The target was an SRPBCC family protein from Fluviicola: MLLKTDSSPVNAPAQKVFEFLSDAANIEQLLPKDKISDFQSDEKGCSFKAQGGIVIPLIYSMKEPNTKIVMESGEKAPFSYTLSIILKETGSTCEGHLEFEAQINMFMKMMVEKPLTNLFGVMTKNLQKQFE

The starting antibody Fv, numbered sequentially along each chain: VH: EVQLLESGGGLVQPGGSLRLSCAASGFPFSLFRMSWVRQAPGKGLEWVSAIDPMDGSTYYADSVKGRFTISRDNSKNTLYLQMNSLRAEDTAVYYCARDGGLLGTGFDLWGRGTLVTVSS VL: QSVLTQPPSVSAAPGQKVTISCSGSSSLGDDFDVSWYQQLPGTAPKLLIYDNDERPSGIPDRFSGSKSGTSATLGITGLQTGDEADYYCGTSDVSTGKSVFGGGTKLTVL

Co-folded model of the target and the binder:
Amino acid sequence: MLLKTDSSPVNAPAQKVFEFLSDAANIEQLLPKDKISDFQSDEKGCSFKAQGGIVIPLIYSMKEPNTKIVMESGEKAPFSYTLSIILKETGSTCEGHLEFEAQINMFMKMMVEKPLTNLFGVMTKNLQKQFE
Amino acid sequence: EVQLLESGGGLVQPGGSLRLSCAASGFPFSLFRMSWVRQAPGKGLEWVSAIDPMDGSTYYADSVKGRFTISRDNSKNTLYLQMNSLRAEDTAVYYCARDGGLLGTGFDLWGRGTLVTVSS
Amino acid sequence: QSVLTQPPSVSAAPGQKVTISCSGSSSLGDDFDVSWYQQLPGTAPKLLIYDNDERPSGIPDRFSGSKSGTSATLGITGLQTGDEADYYCGTSDVSTGKSVFGGGTKLTVL
Repeated sequence: MLLKTDSSPVNAPAQKVFEFLSDAANIEQLLPKDKISDFQSDEKGCSFKAQGGIVIPLIYSMKEPNTKIVMESGEKAPFSYTLSIILKETGSTCEGHLEFEAQINMFMKMMVEKPLTNLFGVMTKNLQKQFE
Repeated sequence: EVQLLESGGGLVQPGGSLRLSCAASGFPFSLFRMSWVRQAPGKGLEWVSAIDPMDGSTYYADSVKGRFTISRDNSKNTLYLQMNSLRAEDTAVYYCARDGGLLGTGFDLWGRGTLVTVSS
Repeated sequence: QSVLTQPPSVSAAPGQKVTISCSGSSSLGDDFDVSWYQQLPGTAPKLLIYDNDERPSGIPDRFSGSKSGTSATLGITGLQTGDEADYYCGTSDVSTGKSVFGGGTKLTVL
């Protein structure tokens, strides 16, 4: 399963947005507060509990300066996935979008595709709001 | 094929105990938060308890906290409710319910219910 | 007192439209999500609407949901005699892990 958000303008240089996203504690500010709990973070990444009680770890696996951050599910997640945050410099500001890829069967895809699309849309909007 | 089936209801005296079971089939039970919801005769729905899929965190309505214990056995796809110190006001049909959508809320799968009657 | 408040009953004729309200107490704030359930006589509840306005597969589009602030509404158009049932709203508090239902609304189709 592959999900991509639309690009959203972010009123900050890509370097500033990249530095913000490189601190896992700041990922909490992108999440819908009314739909998550038990947020935790350290230098390796973060985790939170989604609605329905599923724990979602996001572990940094690659950081390409100012352009891309990749986070992975790690070993304790319910299925394997990656979440990529893509930044594109557009002069003095940037654009950002999310790409999510998961290896899941058709039953799981039917259960998660719409809620995940909505979650990533909220995260993209909140990233934009963070630098208004 | 995708179903929940409750069992273990019956007649019990005040102060007694009863254990309910809920057999799940046709879906990956271990990935879902599960709940018990009860309905007294002629009354509305009352959420009773829930248990999380992964870390097993438990939650209780104030009316049952300290008397009821929810548990699950993922290897048997079974949800349990241990009810102790039963009172007349616990008389109800008890439903097993799946919290639908791994990231959404709403009870999208219900069993047929099992009747618990607490009476002298 | 109930965290979610519903009218005890509503009625309308076959073919008409009816709405059922669900008001959250101020303690919920205005960002909670509402689900709606239909309970036909003698049966288990059935999910009609989740996330305020989403329909599960198999629910006809004459059932609709909306939410504005602390108030949610279930709409039913083209009423049928088979729609005569009790209707419940519900919500979950992610921070406490607790769920709650409204008191229920009896729909009479006459």

All structures and binding outcomes here came from computer prediction, not measurement.

## Trial 1

Heavy P53->T, G101->I and L103->N were combined with light D33->Q. P53 had rested on target G53 and I54, G101 had grazed M111, L103 had met A50, P115 and L116, and D33 had formed a salt bridge with K35. The variant was a far poorer predicted binder than the starting reference, with no reliable placement. Putting polar side chains against nonpolar surface may have contributed.

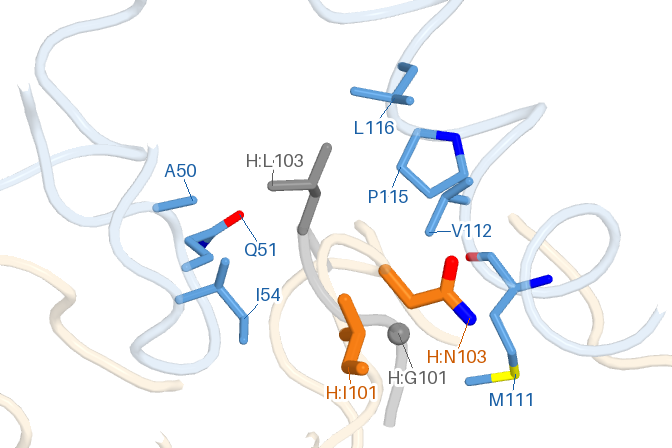
Heavy L103->N and G101->I near target A50, M111 and P115, with old side chains gray, new ones orange and target residues blue. Dashes in these pictures mark polar contacts in a single prediction; the discussion ignores those that don't recur across predictions.

## Trial 2

Heavy F27->R, L103->G and G104->H accompanied light D33->E. F27 had brushed target F107 and G104 had skimmed Q51 and G52, while L103 and D33 held the contacts just described. This was also a far poorer predicted binder, and its position was uncertain. Glycine removed the hydrophobic side chain at 103, one plausible cause among four.

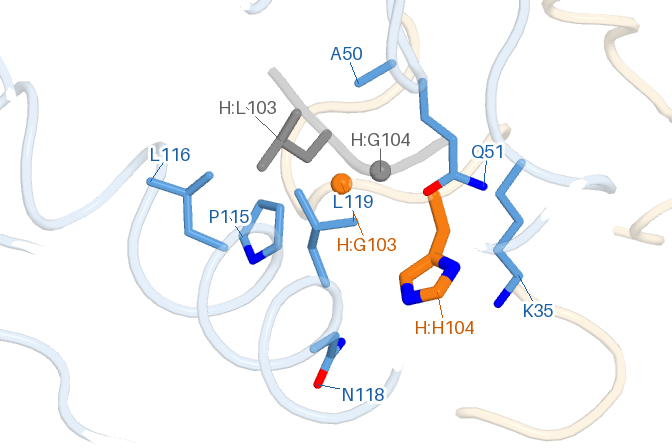
Heavy L103->G and G104->H near target A50, Q51 and P115.

## Trial 3

Heavy L102->Y and T105->L both lay in CDR-H3, where L102 had contacted target I54, M108 and V112, and T105 had grazed Q51. A poorer predicted binder resulted. Y102 met A50, I54 and I56 and made a backbone hydrogen bond with Q51, while L105 found no stable partner. The larger ring may have drawn the loop away from the target's helical residues.

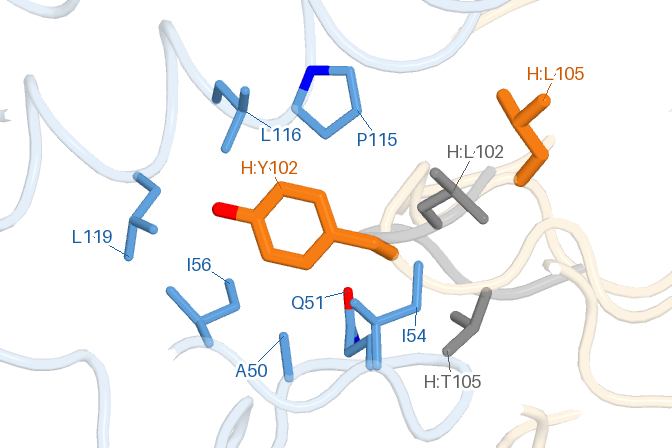
Heavy L102->Y and T105->L near target A50, Q51, I54 and I56.

## Trial 4

Heavy R33->K and D52->Y replaced an arginine lying against target G52 and an aspartate paired with K49. The pair gave a far poorer predicted binder that could not be placed with confidence. Tyrosine cannot form that salt bridge, a likely cost, though the lysine may also have mattered.

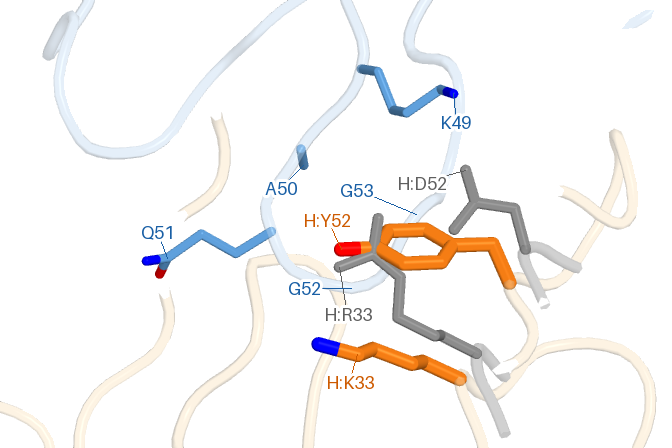
Heavy D52->Y and R33->K near target K49 and G52.

## Trial 5

Heavy L31->F came with light V94->I. L31 had touched target M108, and V94 had lain against D34, K35, I36 and Q51. This variant was a better predicted binder and became the reference. F31 reached P78 as well as M108, I94 kept K35 and I36, and heavy L103 shifted toward M111. The ring probably covered more nonpolar surface, although either mutation could have supplied the gain.

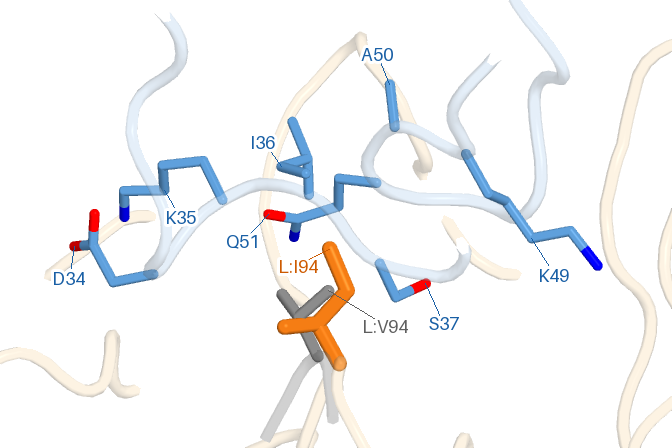
Light V94->I beside target D34, K35 and I36.

## Trial 6

Heavy G101->F and L103->F joined light L28->I and D31->G. In the reference, G101 grazed target Q51 and G52, L103 touched M111, L28 had no lasting contact, and D31 sat against the similarly charged D34. The combination made a better predicted binder, and all four mutations were carried forward.

F101 covered target M108, M111 and V112, while F103 nestled against K35, F48, A50 and L119. Heavy R33 and L102 gained hydrogen bonds to the backbone of target Q51 and G52, respectively. Light I28 remained out of contact. Greater hydrophobic burial and less charge repulsion probably both helped.

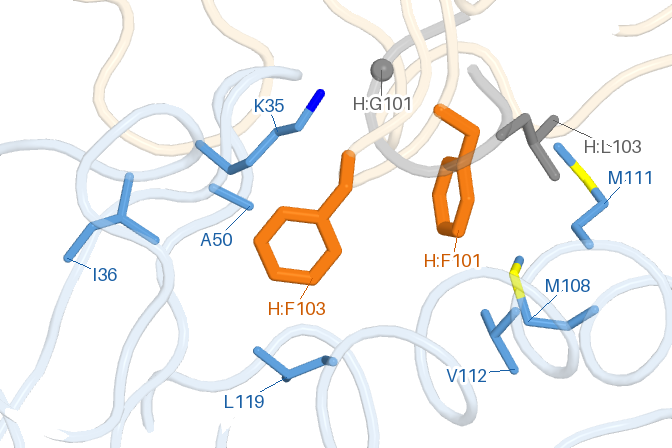
Heavy L103->F and G101->F among target K35, A50, M108, M111 and L119.

## Trial 7

Heavy G100->L and G106->A altered two CDR-H3 glycines, the first just reaching target G52 and the second lacking a regular partner. The result was a poorer predicted binder. Contacts were essentially unchanged and did not explain it; perhaps the loop needed glycine's backbone freedom.

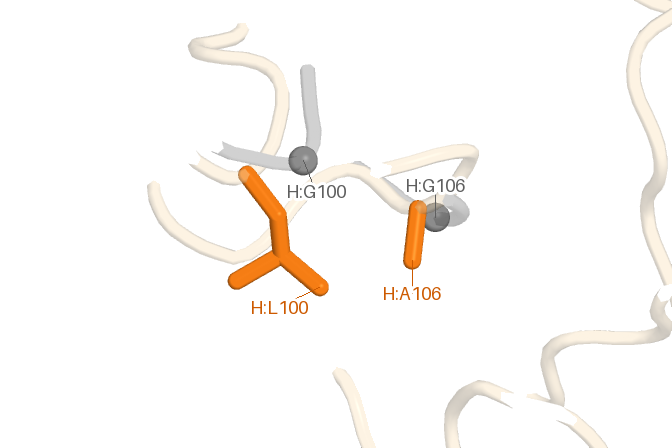
Heavy G100->L and G106->A, with no target residue close enough to draw.

## Trial 8

Heavy M54->I was paired with light G97->D. M54 had leaned on target I54 and P78, whereas G97 had no consistent contact. Together they yielded a poorer predicted binder. Neither new residue engaged the target steadily, and heavy S57 lost a hydrogen bond to K49. Branched isoleucine may have lacked methionine's flexible reach.

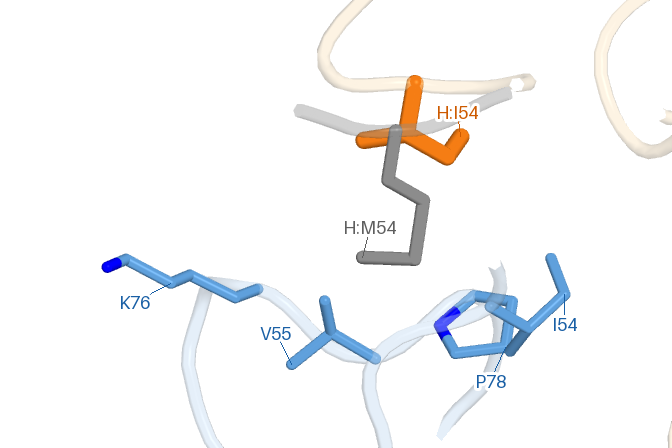
Heavy M54->I near target I54 and P78.

## Trial 9

Heavy G100->S accompanied three reversions: heavy F101->G, heavy F103->L and light G31->D. The phenylalanines had occupied the patches around target M111 and L119, while G100 had brushed G52 and G31 had brushed D34. This was a poorer predicted binder than the reference. G101 only skimmed Q51 and G52, L103 returned to M111, and heavy R33 lost its hydrogen bond. That supported a role for the rings without isolating either.

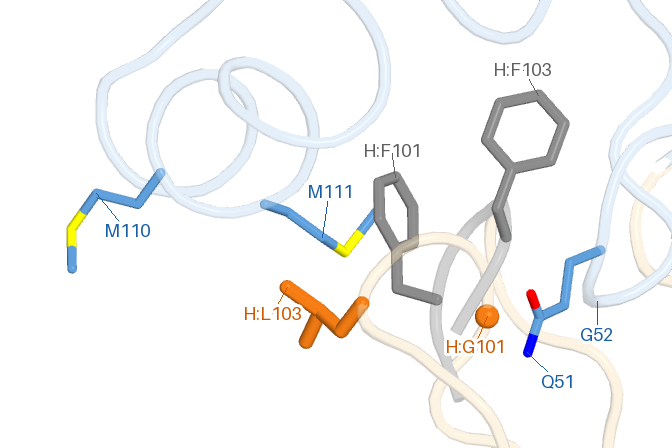
Heavy F103->L and F101->G near target Q51, G52 and M111.

## Trial 10

Heavy D55->I, F101->R and L102->S were tried with light G31->A. D55 had paired with target K49, F101 had covered M108, M111 and V112, L102 had met A50, I54 and L116, and G31 had grazed D34. A far poorer predicted binder emerged, without a dependable bound structure. Arginine and serine were probably ill suited to such greasy surfaces.

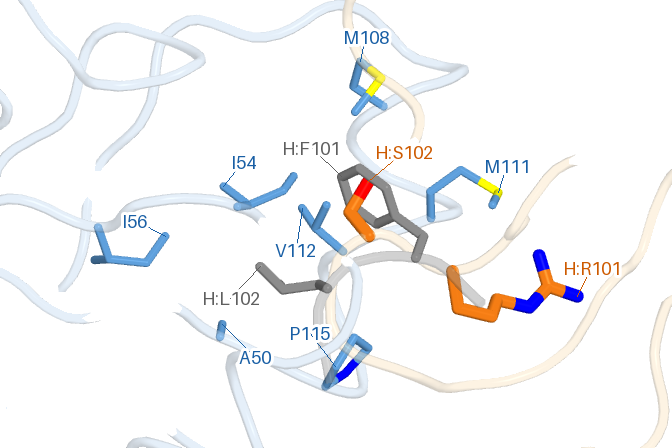
Heavy L102->S and F101->R near target A50, I54, M108 and M111.

## Trial 11

Heavy D52->A and F103->M changed the aspartate touching target K49 and G53 and the ring beside K35, F48, A50 and L119. The variant proved a far poorer predicted binder, with no trustworthy placement. Losing the salt bridge, the ring's shape, or both could account for this.

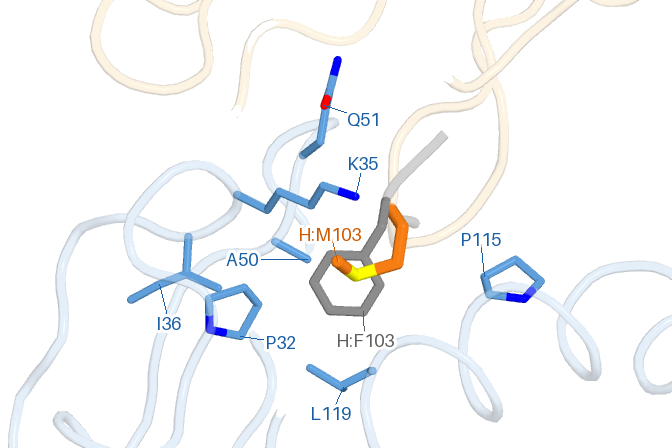
Heavy F103->M near target K35, A50 and L119.

## Trial 12

Heavy D55->W and F103->Y came with light G31->N, at positions that had faced target K49, the L119 patch and D34, respectively. These made a far poorer predicted binder. Neither W55 nor Y103 held a stable contact, N31 only brushed D34, and hydrogen bonds to Q51 and K49 disappeared. Tyrosine's hydroxyl may have been hard to bury, or tryptophan too bulky.

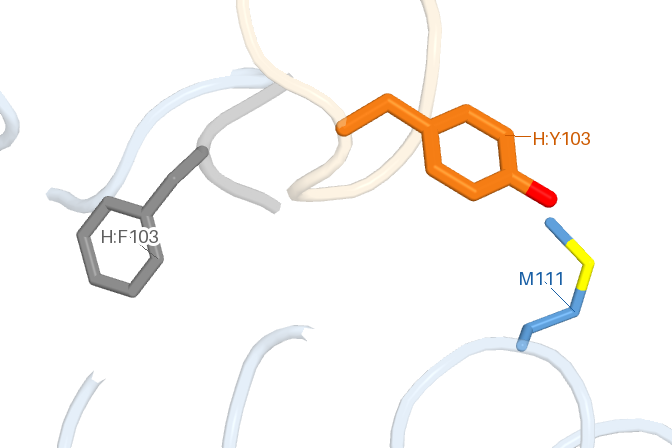
Heavy F103->Y with target M111.

## Trial 13

Heavy S30->D, D55->N and D99->H were made together. Of the old residues, only D55 had a steady contact, its salt bridge with target K49. The variant was a better predicted binder and replaced the reference. None of the new residues touched the target consistently, but heavy P28 gained M111, F31 gained F79 and P53 gained G52. The benefit was possibly indirect, through loop positioning, and the D55 salt bridge appeared dispensable.

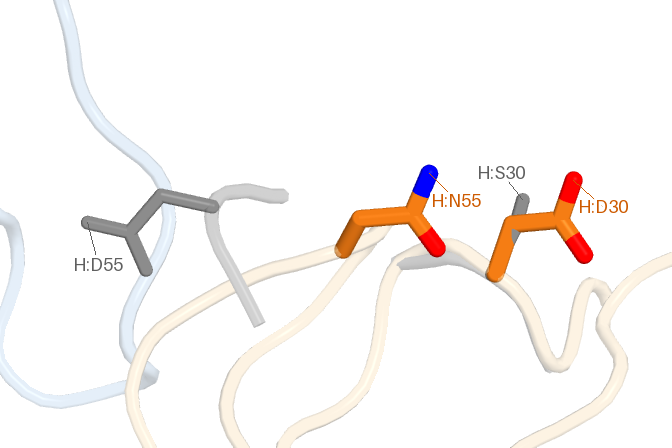
Heavy D55->N and S30->D, with no target residue near enough to show.

## Trial 14

Heavy R33->I, D52->E, Y59->N and G104->L were combined. R33 had hydrogen-bonded to target Q51's backbone, D52 and Y59 had both held K49, and G104 had grazed Q51. This set produced a far poorer predicted binder. I33 lay against Q51 and G52, and L104 reached Q51 and P115, but E52 and N59 both let go of K49, and heavy F31 left P78 and F79. Glutamate kept the charge, so geometry probably mattered too.

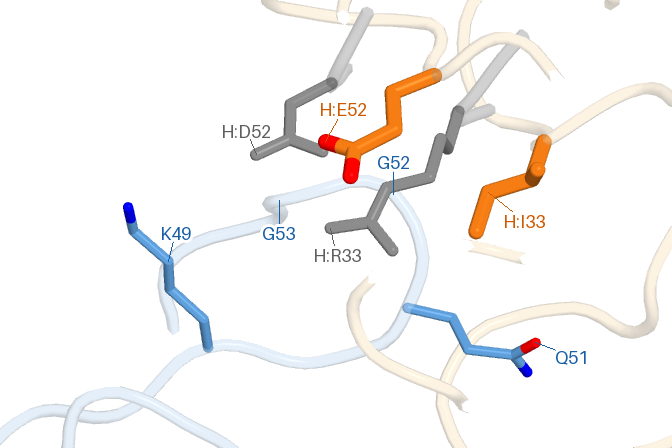
Heavy R33->I and D52->E near target K49, Q51 and G52.

## What the predictions favored

The best design came from trial 13 and kept the mutations of trials 5 and 6. It was a far better predicted binder than the start, with a confidently modelled interface: VH: EVQLLESGGGLVQPGGSLRLSCAASGFPFDFFRMSWVRQAPGKGLEWVSAIDPMNGSTYYADSVKGRFTISRDNSKNTLYLQMNSLRAEDTAVYYCARHGFLFGTGFDLWGRGTLVTVSS VL: QSVLTQPPSVSAAPGQKVTISCSGSSSIGDGFDVSWYQQLPGTAPKLLIYDNDERPSGIPDRFSGSKSGTSATLGITGLQTGDEADYYCGTSDISTGKSVFGGGTKLTVL

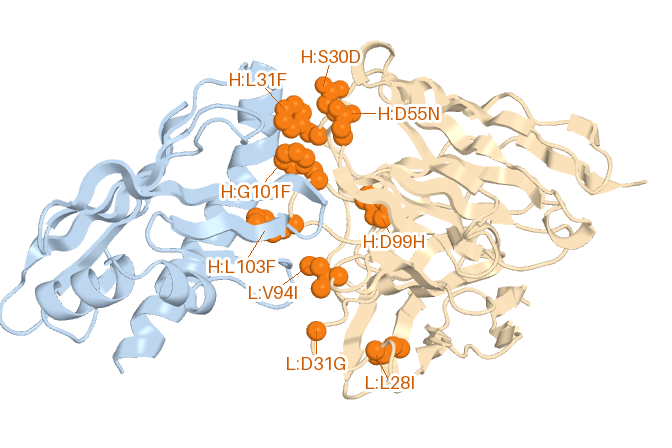
The final complex, with the target pale blue, the binder pale orange and mutated side chains as orange spheres.

Every trial changed several residues, so individual preferences remain inferences. The predictions favored a hydrophobic core: heavy F101 on target M108, M111 and V112, heavy F103 by K35, A50 and L119, and heavy L102 on A50 and I54. Heavy F31 and M54 extended it to P78, and light I94 covered K35 and I36.

Around that core, they favored precise polar partners: heavy D52 and Y59 for target K49, heavy R33 for the Q51 backbone, and light D33 and D51 for K35. Glycine was retained at light 31, beside acidic D34. They disfavored variants with polar residues at heavy 101 to 103, replacements for heavy D52, or side chains added to the CDR-H3 glycines at 100, 104 and 106.